# Side-chain changes in a minibinder for a Ketobacter polyketide cyclase

A leucine on a short helical stretch of the target, a polyketide cyclase from Ketobacter, lay among several side chains of a 93-residue minibinder. All structures and binding outcomes described here came from computational prediction, and none was measured experimentally.

Target sequence: MNLLALEKVVIDKSSQEIFDYVSNMENFSGWFTGVVHIASLNELSHGAKGKTYLETVKIPFKGNSKVKITVVESQSPTTFITEGTLSPIKPRMEIAIRETSGGNEVIWAMYSRNNSFLFKRLMLPLVRSEMSKRAKRSVKRLKEKLGG

Starting binder sequence: MLKLLEFFYSEFTFLRELFKELSPDSKKEFRAQFRETQELMSLFFIGALDTPEMREFYSVLTKSDEVFSNPEKFQRYLEELVEALEKALKAMQ

Predicted complex (target, then binder):
């Protein structure tokens, strides 16, 4: 897998409060840049492994695209991992939450699961640049949503 | 925009020469990978179609799936991409 962005933010909330907010992917449009809408596809609870969502993302100059999101790992209150179907990026989002003396640190990472030679050579540098900008704005909004 | 065109000009020039040396199976895989990235590549240029040269490059870049159907058509497609990028770069100077 290819790292696209990694950001850390300290939030003055319990790890369970942070986990409950981020593992409910219906909240995702409220904090992650570029997500227009996201809704549950199956009946599993938020935070359950195998829960699926349909995400609508705005792609500049193209309009909206639909992306299926699947929870592939979830360990309350420390670990939440999703994978999306958006080709050619094939994103994987990883959230880890660890306690520190100053609050709870949220470690947010986005990867591309596309290991093809041409994707890595032609697109990866450009996708990394854009994702890094979005990630910085998004973790700031996450902190703001959770009380600052 | 100039840095982005220079990047793709350099890369497509390299890929054009690499593709000539690939085995038939590798050529098939290469074309599939290029097709997979075609739309994403085009999104970096769609807001910059203010010159005839950029419109020509975009038109070549976004050609239909037929250019991927065999290695000879794809080789010509790579040649057209390099030529269109060269014209677009000259027009920006």
């Amino acid at each position: 897998m290819n790292l696209l962005a990694l950001e850390k933010v300290v939030i003055d909330k319990s790890s369970q409060e942070i986990f409950d907010y981020v593992s409910n992917m219906e909240n995702f449009s409220g904090w992650f840049t570029g997500v227009v809408h996201i809704a549950s596809l199956n009946e599993l609870s938020h935070g359950a492994k195998g829960k699926t969502y349909l995400e609508t993302v705005k792609i500049p100059f193209k309009g909206n695209s639909k992306v299926k999101i699947t929870v592939v790992e979830s360990q309350s209150p420390t670990t939440f991992i999703t994978e999306g179907t958006l080709s050619p990026i094939k994103p994987r989002m990883e959230i880890a939450i660890r306690e520190t003396s100053g609050g709870n640190e949220v470690i947010w990472a986005m990867y591309s699961r596309n290991n093809s030679f041409l994707f890595k050579r032609l697109m990866l540098p450009l996708v990394r640049s854009e994702m890094s900008k979005r990630a910085k704005r998004s973790v700031k909004r996450l902190k703001e949503k959770l009380g600052g | 925009m100039l840095k982005l065109l220079e990047f793709f000009y350099s890369e497509f020039t390299f890929l054009r020469e690499l593709f000539k040396e690939l085995s038939p199976d590798s050529k098939k895989e290469f074309r599939a990978q290029f097709r997979e990235t075609q739309e994403l590549m085009s999104l970096f240029f769609i807001g910059a179609l203010d010159t005839p040269e950029m419109r020509e490059f975009y038109s070549v870049l976004t050609k239909s799936d037929e250019v991927f159907s065999n290695p000879e058509k794809f080789q010509r497609y790579l040649e057209e991409l390099v030529e269109a990028l060269e014209k677009a770069l000259k027009a920006m100077q």

That leucine, target Leu122, shared a largely nonpolar surface with Phe117, Leu118, Phe119, Met123 and Leu126. The binder's first two helices covered this surface, and the second also reached loops bearing target Lys62, Pro88 and Lys90. Each mutant was made from the running best binder and compared with it.

## The helical face and its rim

The first mutant combined L4P and E11V. Binder Leu4 had rested on target Leu126, while Glu11 had touched Leu122 and formed a salt bridge with Arg121. Predicted affinity was far lower, and no reliable complex emerged. Proline may have disturbed the first helix, and valine could not keep the salt bridge, but their effects were not separated.

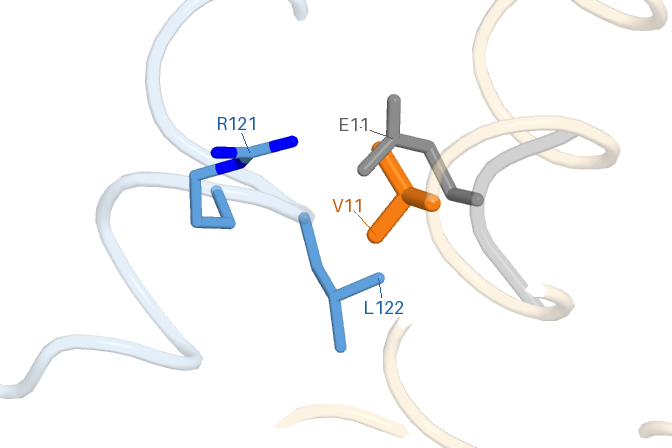
E11V beside target Arg121 and Leu122, with the old side chain in gray, the new one in orange and target residues in blue. Dashes in these pictures mark polar contacts in a single prediction; only those that persist from model to model count as bonds in the text.

L15H and F44H replaced a leucine that lay against target Leu118 and Leu122 and a phenylalanine that covered Met123 and Leu126. Computed binding went down sharply, leaving the binder's placement uncertain. Burying polar histidines against these hydrocarbon-rich side chains was probably costly.

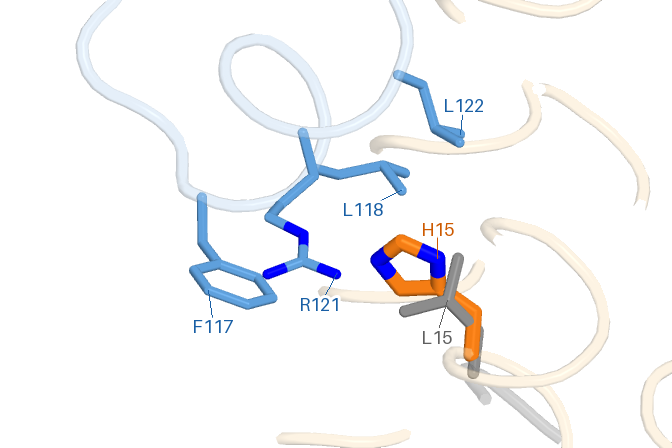
L15H with target Phe117, Leu118, Arg121 and Leu122.

E39L removed a glutamate that had both leaned on target Lys62 and paired with its charge. The mutant was predicted to bind more weakly. Leucine still touched the lysine, suggesting that nonpolar contact could not replace the salt bridge. Binder Gln33 also lost its hydrogen bond to the target Phe117 backbone.

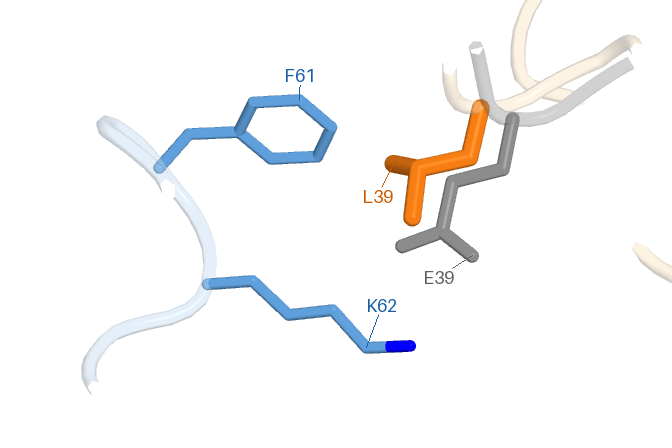
E39L near target Phe61 and Lys62.

T37N changed a threonine seated against target Phe119 and Met123. Predicted affinity increased, and this mutant became the running best. Asparagine kept those neighbors and also reached Pro88, perhaps filling the space more fully. The gain came despite lost hydrogen bonds from binder Gln33 to target Phe117 and from binder Glu36 to target Asn114.

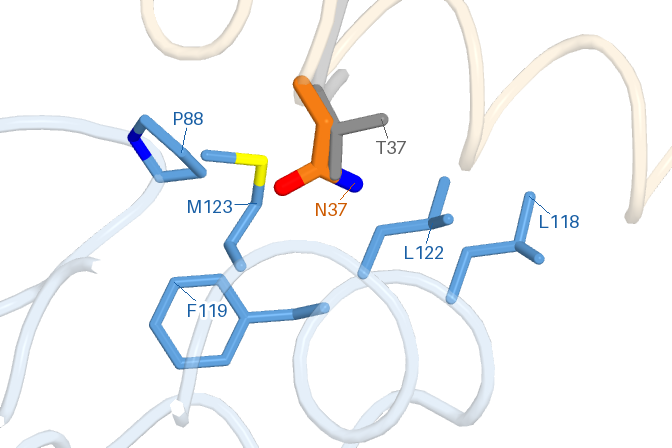
T37N among target Pro88, Leu118, Phe119, Leu122 and Met123.

## The start of the target helix and the neighboring loop

F30V and Q33H altered residues that both touched target Leu118; Gln33 also met Ser116 and hydrogen-bonded to the Leu118 backbone. The pair was predicted to bind much worse, with no dependable docking geometry. Valine may have left a gap, and histidine may have been too rigid to reproduce the hydrogen bond.

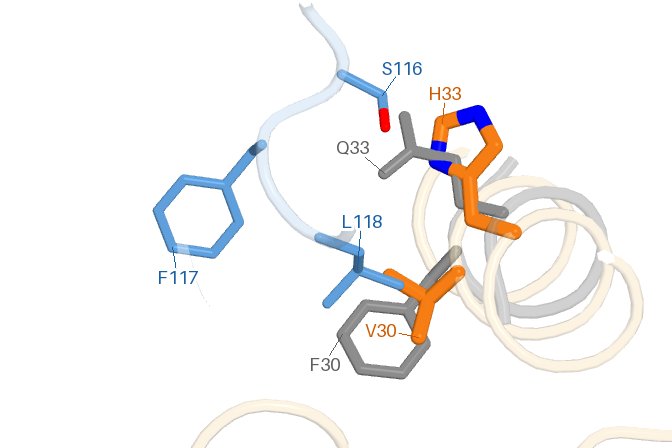
Q33H and F30V beside target Ser116, Phe117 and Leu118.

Q33I and E39D changed the same glutamine and the glutamate paired with target Lys62. Predicted affinity fell steeply, and the complex could not be modelled confidently. Isoleucine has no side-chain hydrogen-bonding group, while aspartate keeps the charge but shortens its reach. Either could have contributed.

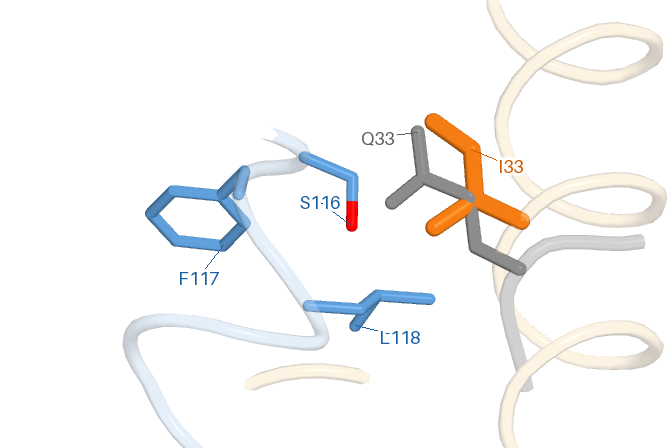
Q33I with target Ser116, Phe117 and Leu118.

In the L4I and E36I mutant, isoleucines replaced the leucine on target Leu126 and a glutamate that lay on Pro88 and formed a salt bridge with Lys90. Computed binding dropped far below that of the running best. Ile4 made no stable contact, and Ile36 kept only Pro88. Binder Gln33 exchanged its bond to the Leu118 backbone for one to Ser116. New nonpolar contacts from binder Phe7 and Met41 apparently did not compensate.

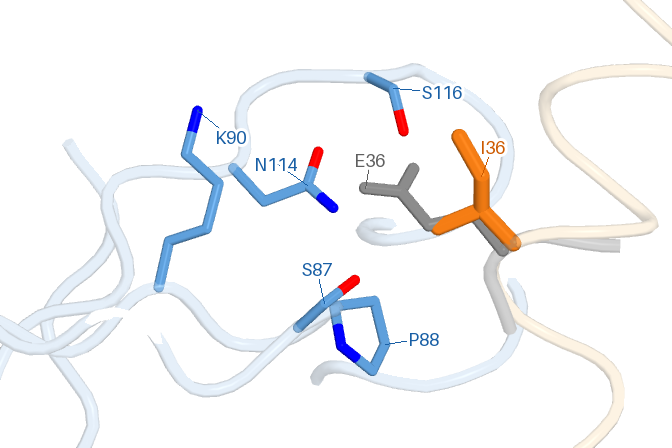
E36I near target Ser87, Pro88, Lys90, Asn114 and Ser116.

E36Y changed that Lys90-paired glutamate alone. Predicted affinity was much lower, and no trustworthy arrangement was found. This single mutation showed the position to be sensitive, probably because of its charge, although the ring's bulk may also have mattered.

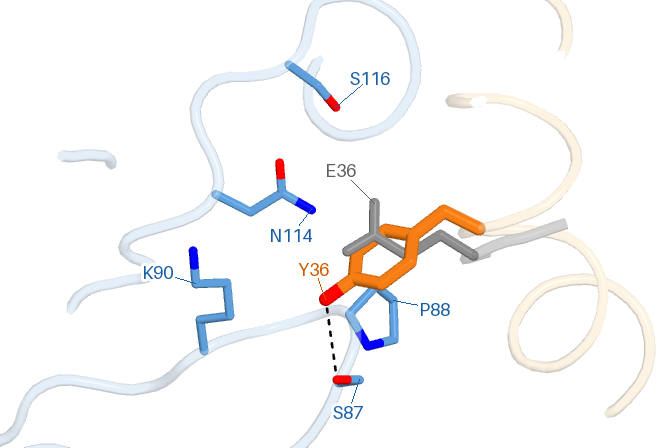
E36Y with target Ser87, Pro88, Lys90, Asn114 and Ser116.

Q33F and F44Y replaced the glutamine bonded to the target Leu118 backbone and the phenylalanine over Met123 and Leu126. The mutant was predicted to bind far more weakly, and its orientation was unresolved. Plausibly, the first mutation removed a useful polar group while the second put a hydroxyl into nonpolar surroundings.

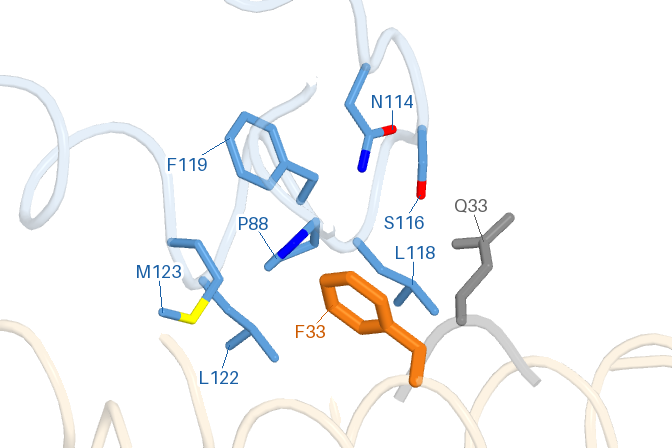
Q33F amid target Pro88, Asn114, Ser116, Leu118, Phe119, Leu122 and Met123.

Q33W was paired with L40Y, at a leucine nestled among target Pro88, Ile89 and Met123. Computed binding went down greatly, again without a credible complex. The large rings may have crowded the interface, and tryptophan was unlikely to reproduce the glutamine's backbone bond.

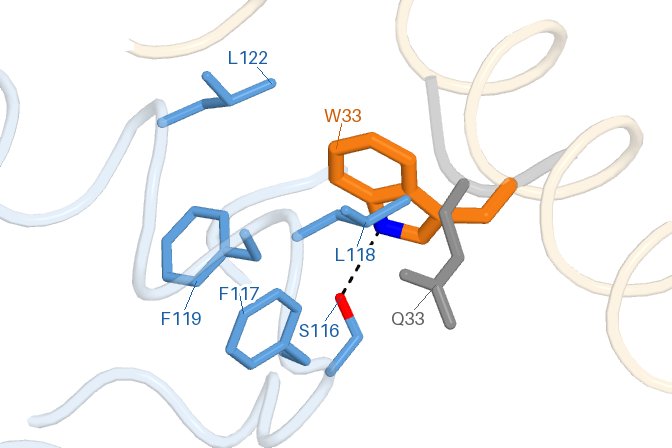
Q33W beside target Ser116, Phe117, Leu118, Phe119 and Leu122.

## The hydrophobic center and the Lys62 edge

L4Y and L40F put aromatic rings in place of the leucine on target Leu126 and the one against Pro88, Ile89 and Met123. Predicted affinity decreased. Both rings kept those partners, and Phe40 added Val127. Binder Gln33 regained its bond to target Phe117, but Asn37 lost Phe119. The contacts did not clearly explain the decline, though added bulk may have shifted the fit.

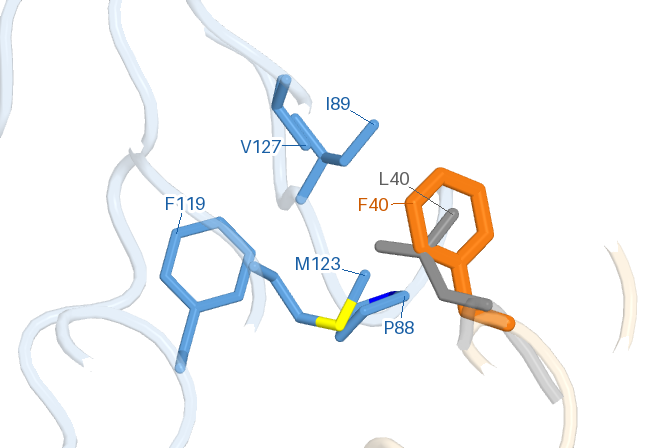
L40F among target Pro88, Ile89, Phe119, Met123 and Val127.

F7E and E39W removed a phenylalanine touching target Leu122 and the glutamate paired with Lys62. This mutant was predicted to bind worse. Glu7 had no lasting contact, whereas Trp39 spread over target Ile59, Phe61, Lys62 and Leu86 through Pro88, hydrogen-bonding to the Ser87 backbone. That broad footprint seemingly did not offset the lost salt bridge, the missing phenylalanine and contacts lost by binder Asn37, Leu43 and Ile46.

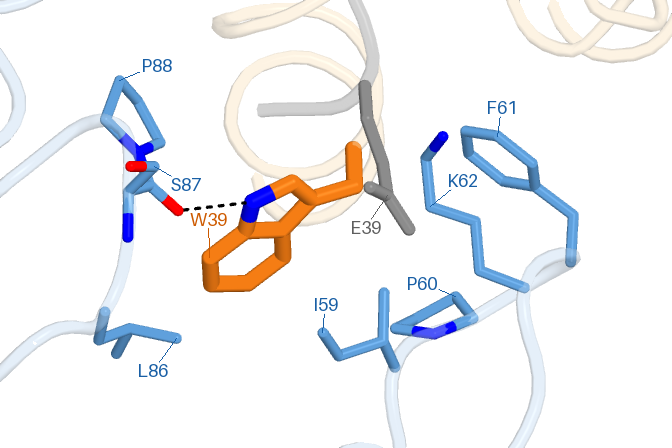
E39W with target Ile59, Pro60, Phe61, Lys62, Leu86, Ser87 and Pro88.

F8Y and L40M changed a phenylalanine resting on target Leu126 and the leucine beside Pro88, Ile89 and Met123. The mutant was predicted to bind more tightly and became the running best. Tyr8 kept Leu126, touched Leu122 and hydrogen-bonded to its backbone, while Met40 retained the leucine's partners. Binder Phe34 and Met41 gained contact with Leu122 as Phe7 lost it, and Gln33 recovered its bond to Phe117. The added hydrogen bonds or methionine's flexibility may have helped, but neither mutation was tested alone.

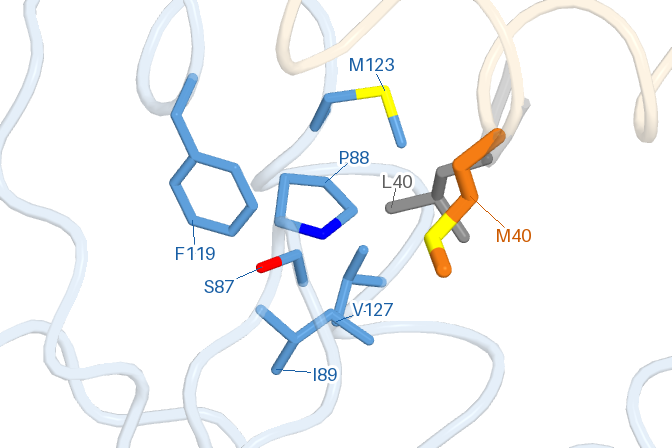
L40M near target Ser87, Pro88, Ile89, Phe119, Met123 and Val127.

L43M lengthened a side chain that by then touched only target Lys62. Computed binding was essentially unchanged, and the mutation was not kept. Methionine also reached Ile59, but extra contact at this edge appeared to be worth little.

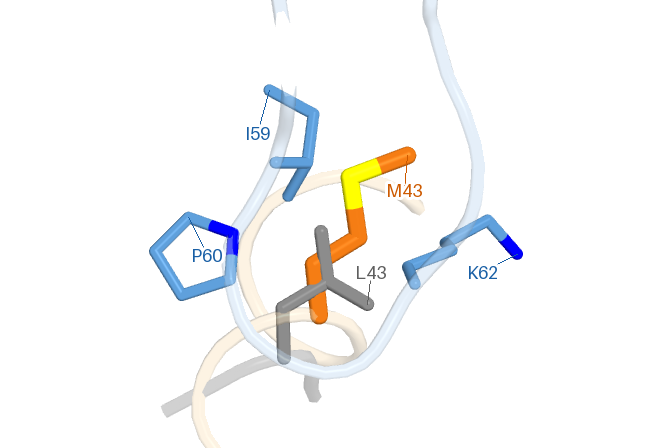
L43M beside target Ile59, Pro60 and Lys62.

N37V and L43S replaced the asparagine against target Pro88, Phe119 and Met123 and the leucine beside Lys62. Computed binding went up, making this mutant the running best. Both new residues kept the same partners, although binder Ile46 lost target Phe61. Valine plausibly suited its nonpolar surroundings better than an amide, and serine may have suited the edge, but the credit could not be divided.

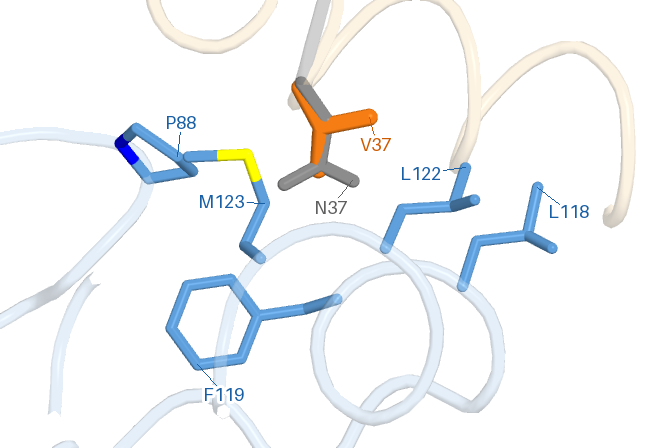
N37V among target Pro88, Leu118, Phe119, Leu122 and Met123.

## Polar contacts around the helical face

E11Q neutralized the glutamate that paired with target Arg121 and touched Leu122, while A88V changed a binder alanine with no steady target contact. Predicted affinity stayed about the same, so the running best was retained. Gln11 hydrogen-bonded to Arg121 and lay against both target residues, and binder Val88 remained off the interface. A neutral partner for the arginine seemed sufficient.

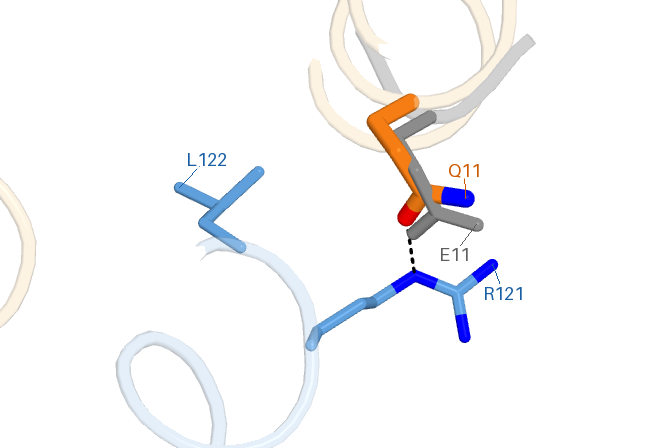
E11Q with target Arg121 and Leu122.

Q33N and E36N shortened the glutamine bonded to the target Phe117 and Leu118 backbones and the glutamate engaging Pro88, Lys90 and Asn114. Predicted affinity was far lower. Asn33 merely rested on Leu118, and Asn36 only grazed Pro88 and Asn114. With the hydrogen bonds and salt bridge gone, polarity alone appeared inadequate without the original reach and charge.

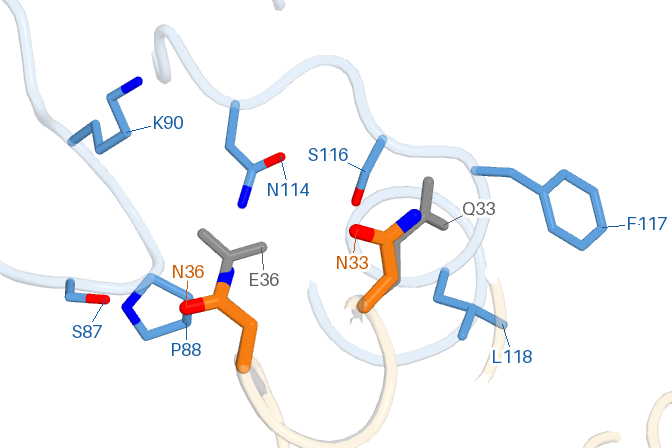
E36N and Q33N near target Ser87, Pro88, Lys90, Asn114, Ser116, Phe117 and Leu118.

E11W and F14M replaced the glutamate paired with target Arg121 and a phenylalanine lying against that arginine. Computed binding scarcely moved, and neither mutation was carried forward. Trp11 covered Arg121 and Leu122, Met14 made no persistent contact, and binder Leu15 lost target Phe117. The indole may have compensated for these losses, again suggesting that this salt bridge was replaceable.

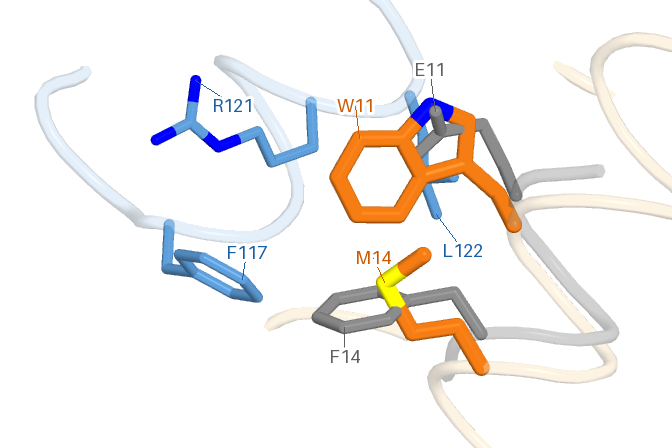
E11W and F14M beside target Phe117, Arg121 and Leu122.

## The final interface

The best design overall carried F8Y, T37V (by way of asparagine), L40M and L43S. It was predicted to bind far more tightly than the starting binder, with a confidently modelled interface.

Final binder sequence: MLKLLEFYYSEFTFLRELFKELSPDSKKEFRAQFREVQEMMSSFFIGALDTPEMREFYSVLTKSDEVFSNPEKFQRYLEELVEALEKALKAMQ

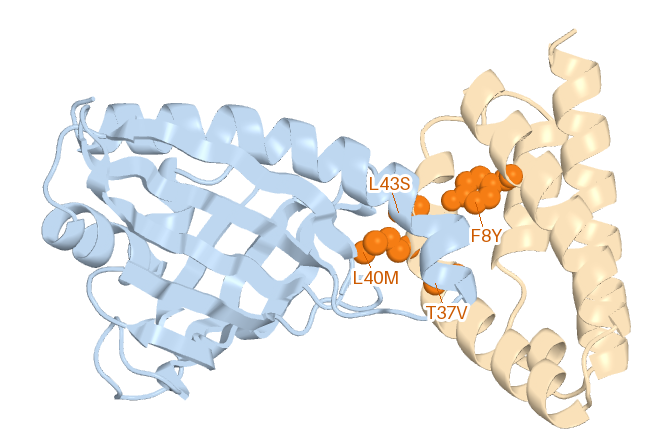
The final complex, with the target in pale blue, the binder in pale orange and side chains differing from the start as orange spheres.

The predictions favored nonpolar cover for target Leu118, Leu122, Met123 and Leu126, supplied by binder Leu4, Phe12, Leu15, Phe30, Phe34, Met41 and Phe44. They also favored compact Val37 and flexible Met40 between target Pro88 and Met123, and Tyr8 bonded to the Leu122 backbone, although each arrived alongside another mutation.

Around this center, the predictions favored long polar side chains: binder Gln33 for the target Phe117 and Leu118 backbones, Glu36 for Lys90 and Asn114, and Glu39 for Lys62. Single mutations supported the glutamates, whereas the evidence for Gln33 came entirely from pairs. Binder positions 11 and 43 were more permissive. The changes to avoid, judging by predicted affinity and largely from paired mutants, were proline in the first helix, histidines against the hydrophobic face, aromatic rings at position 40, and shorter or nonpolar replacements at positions 33, 36 and 39.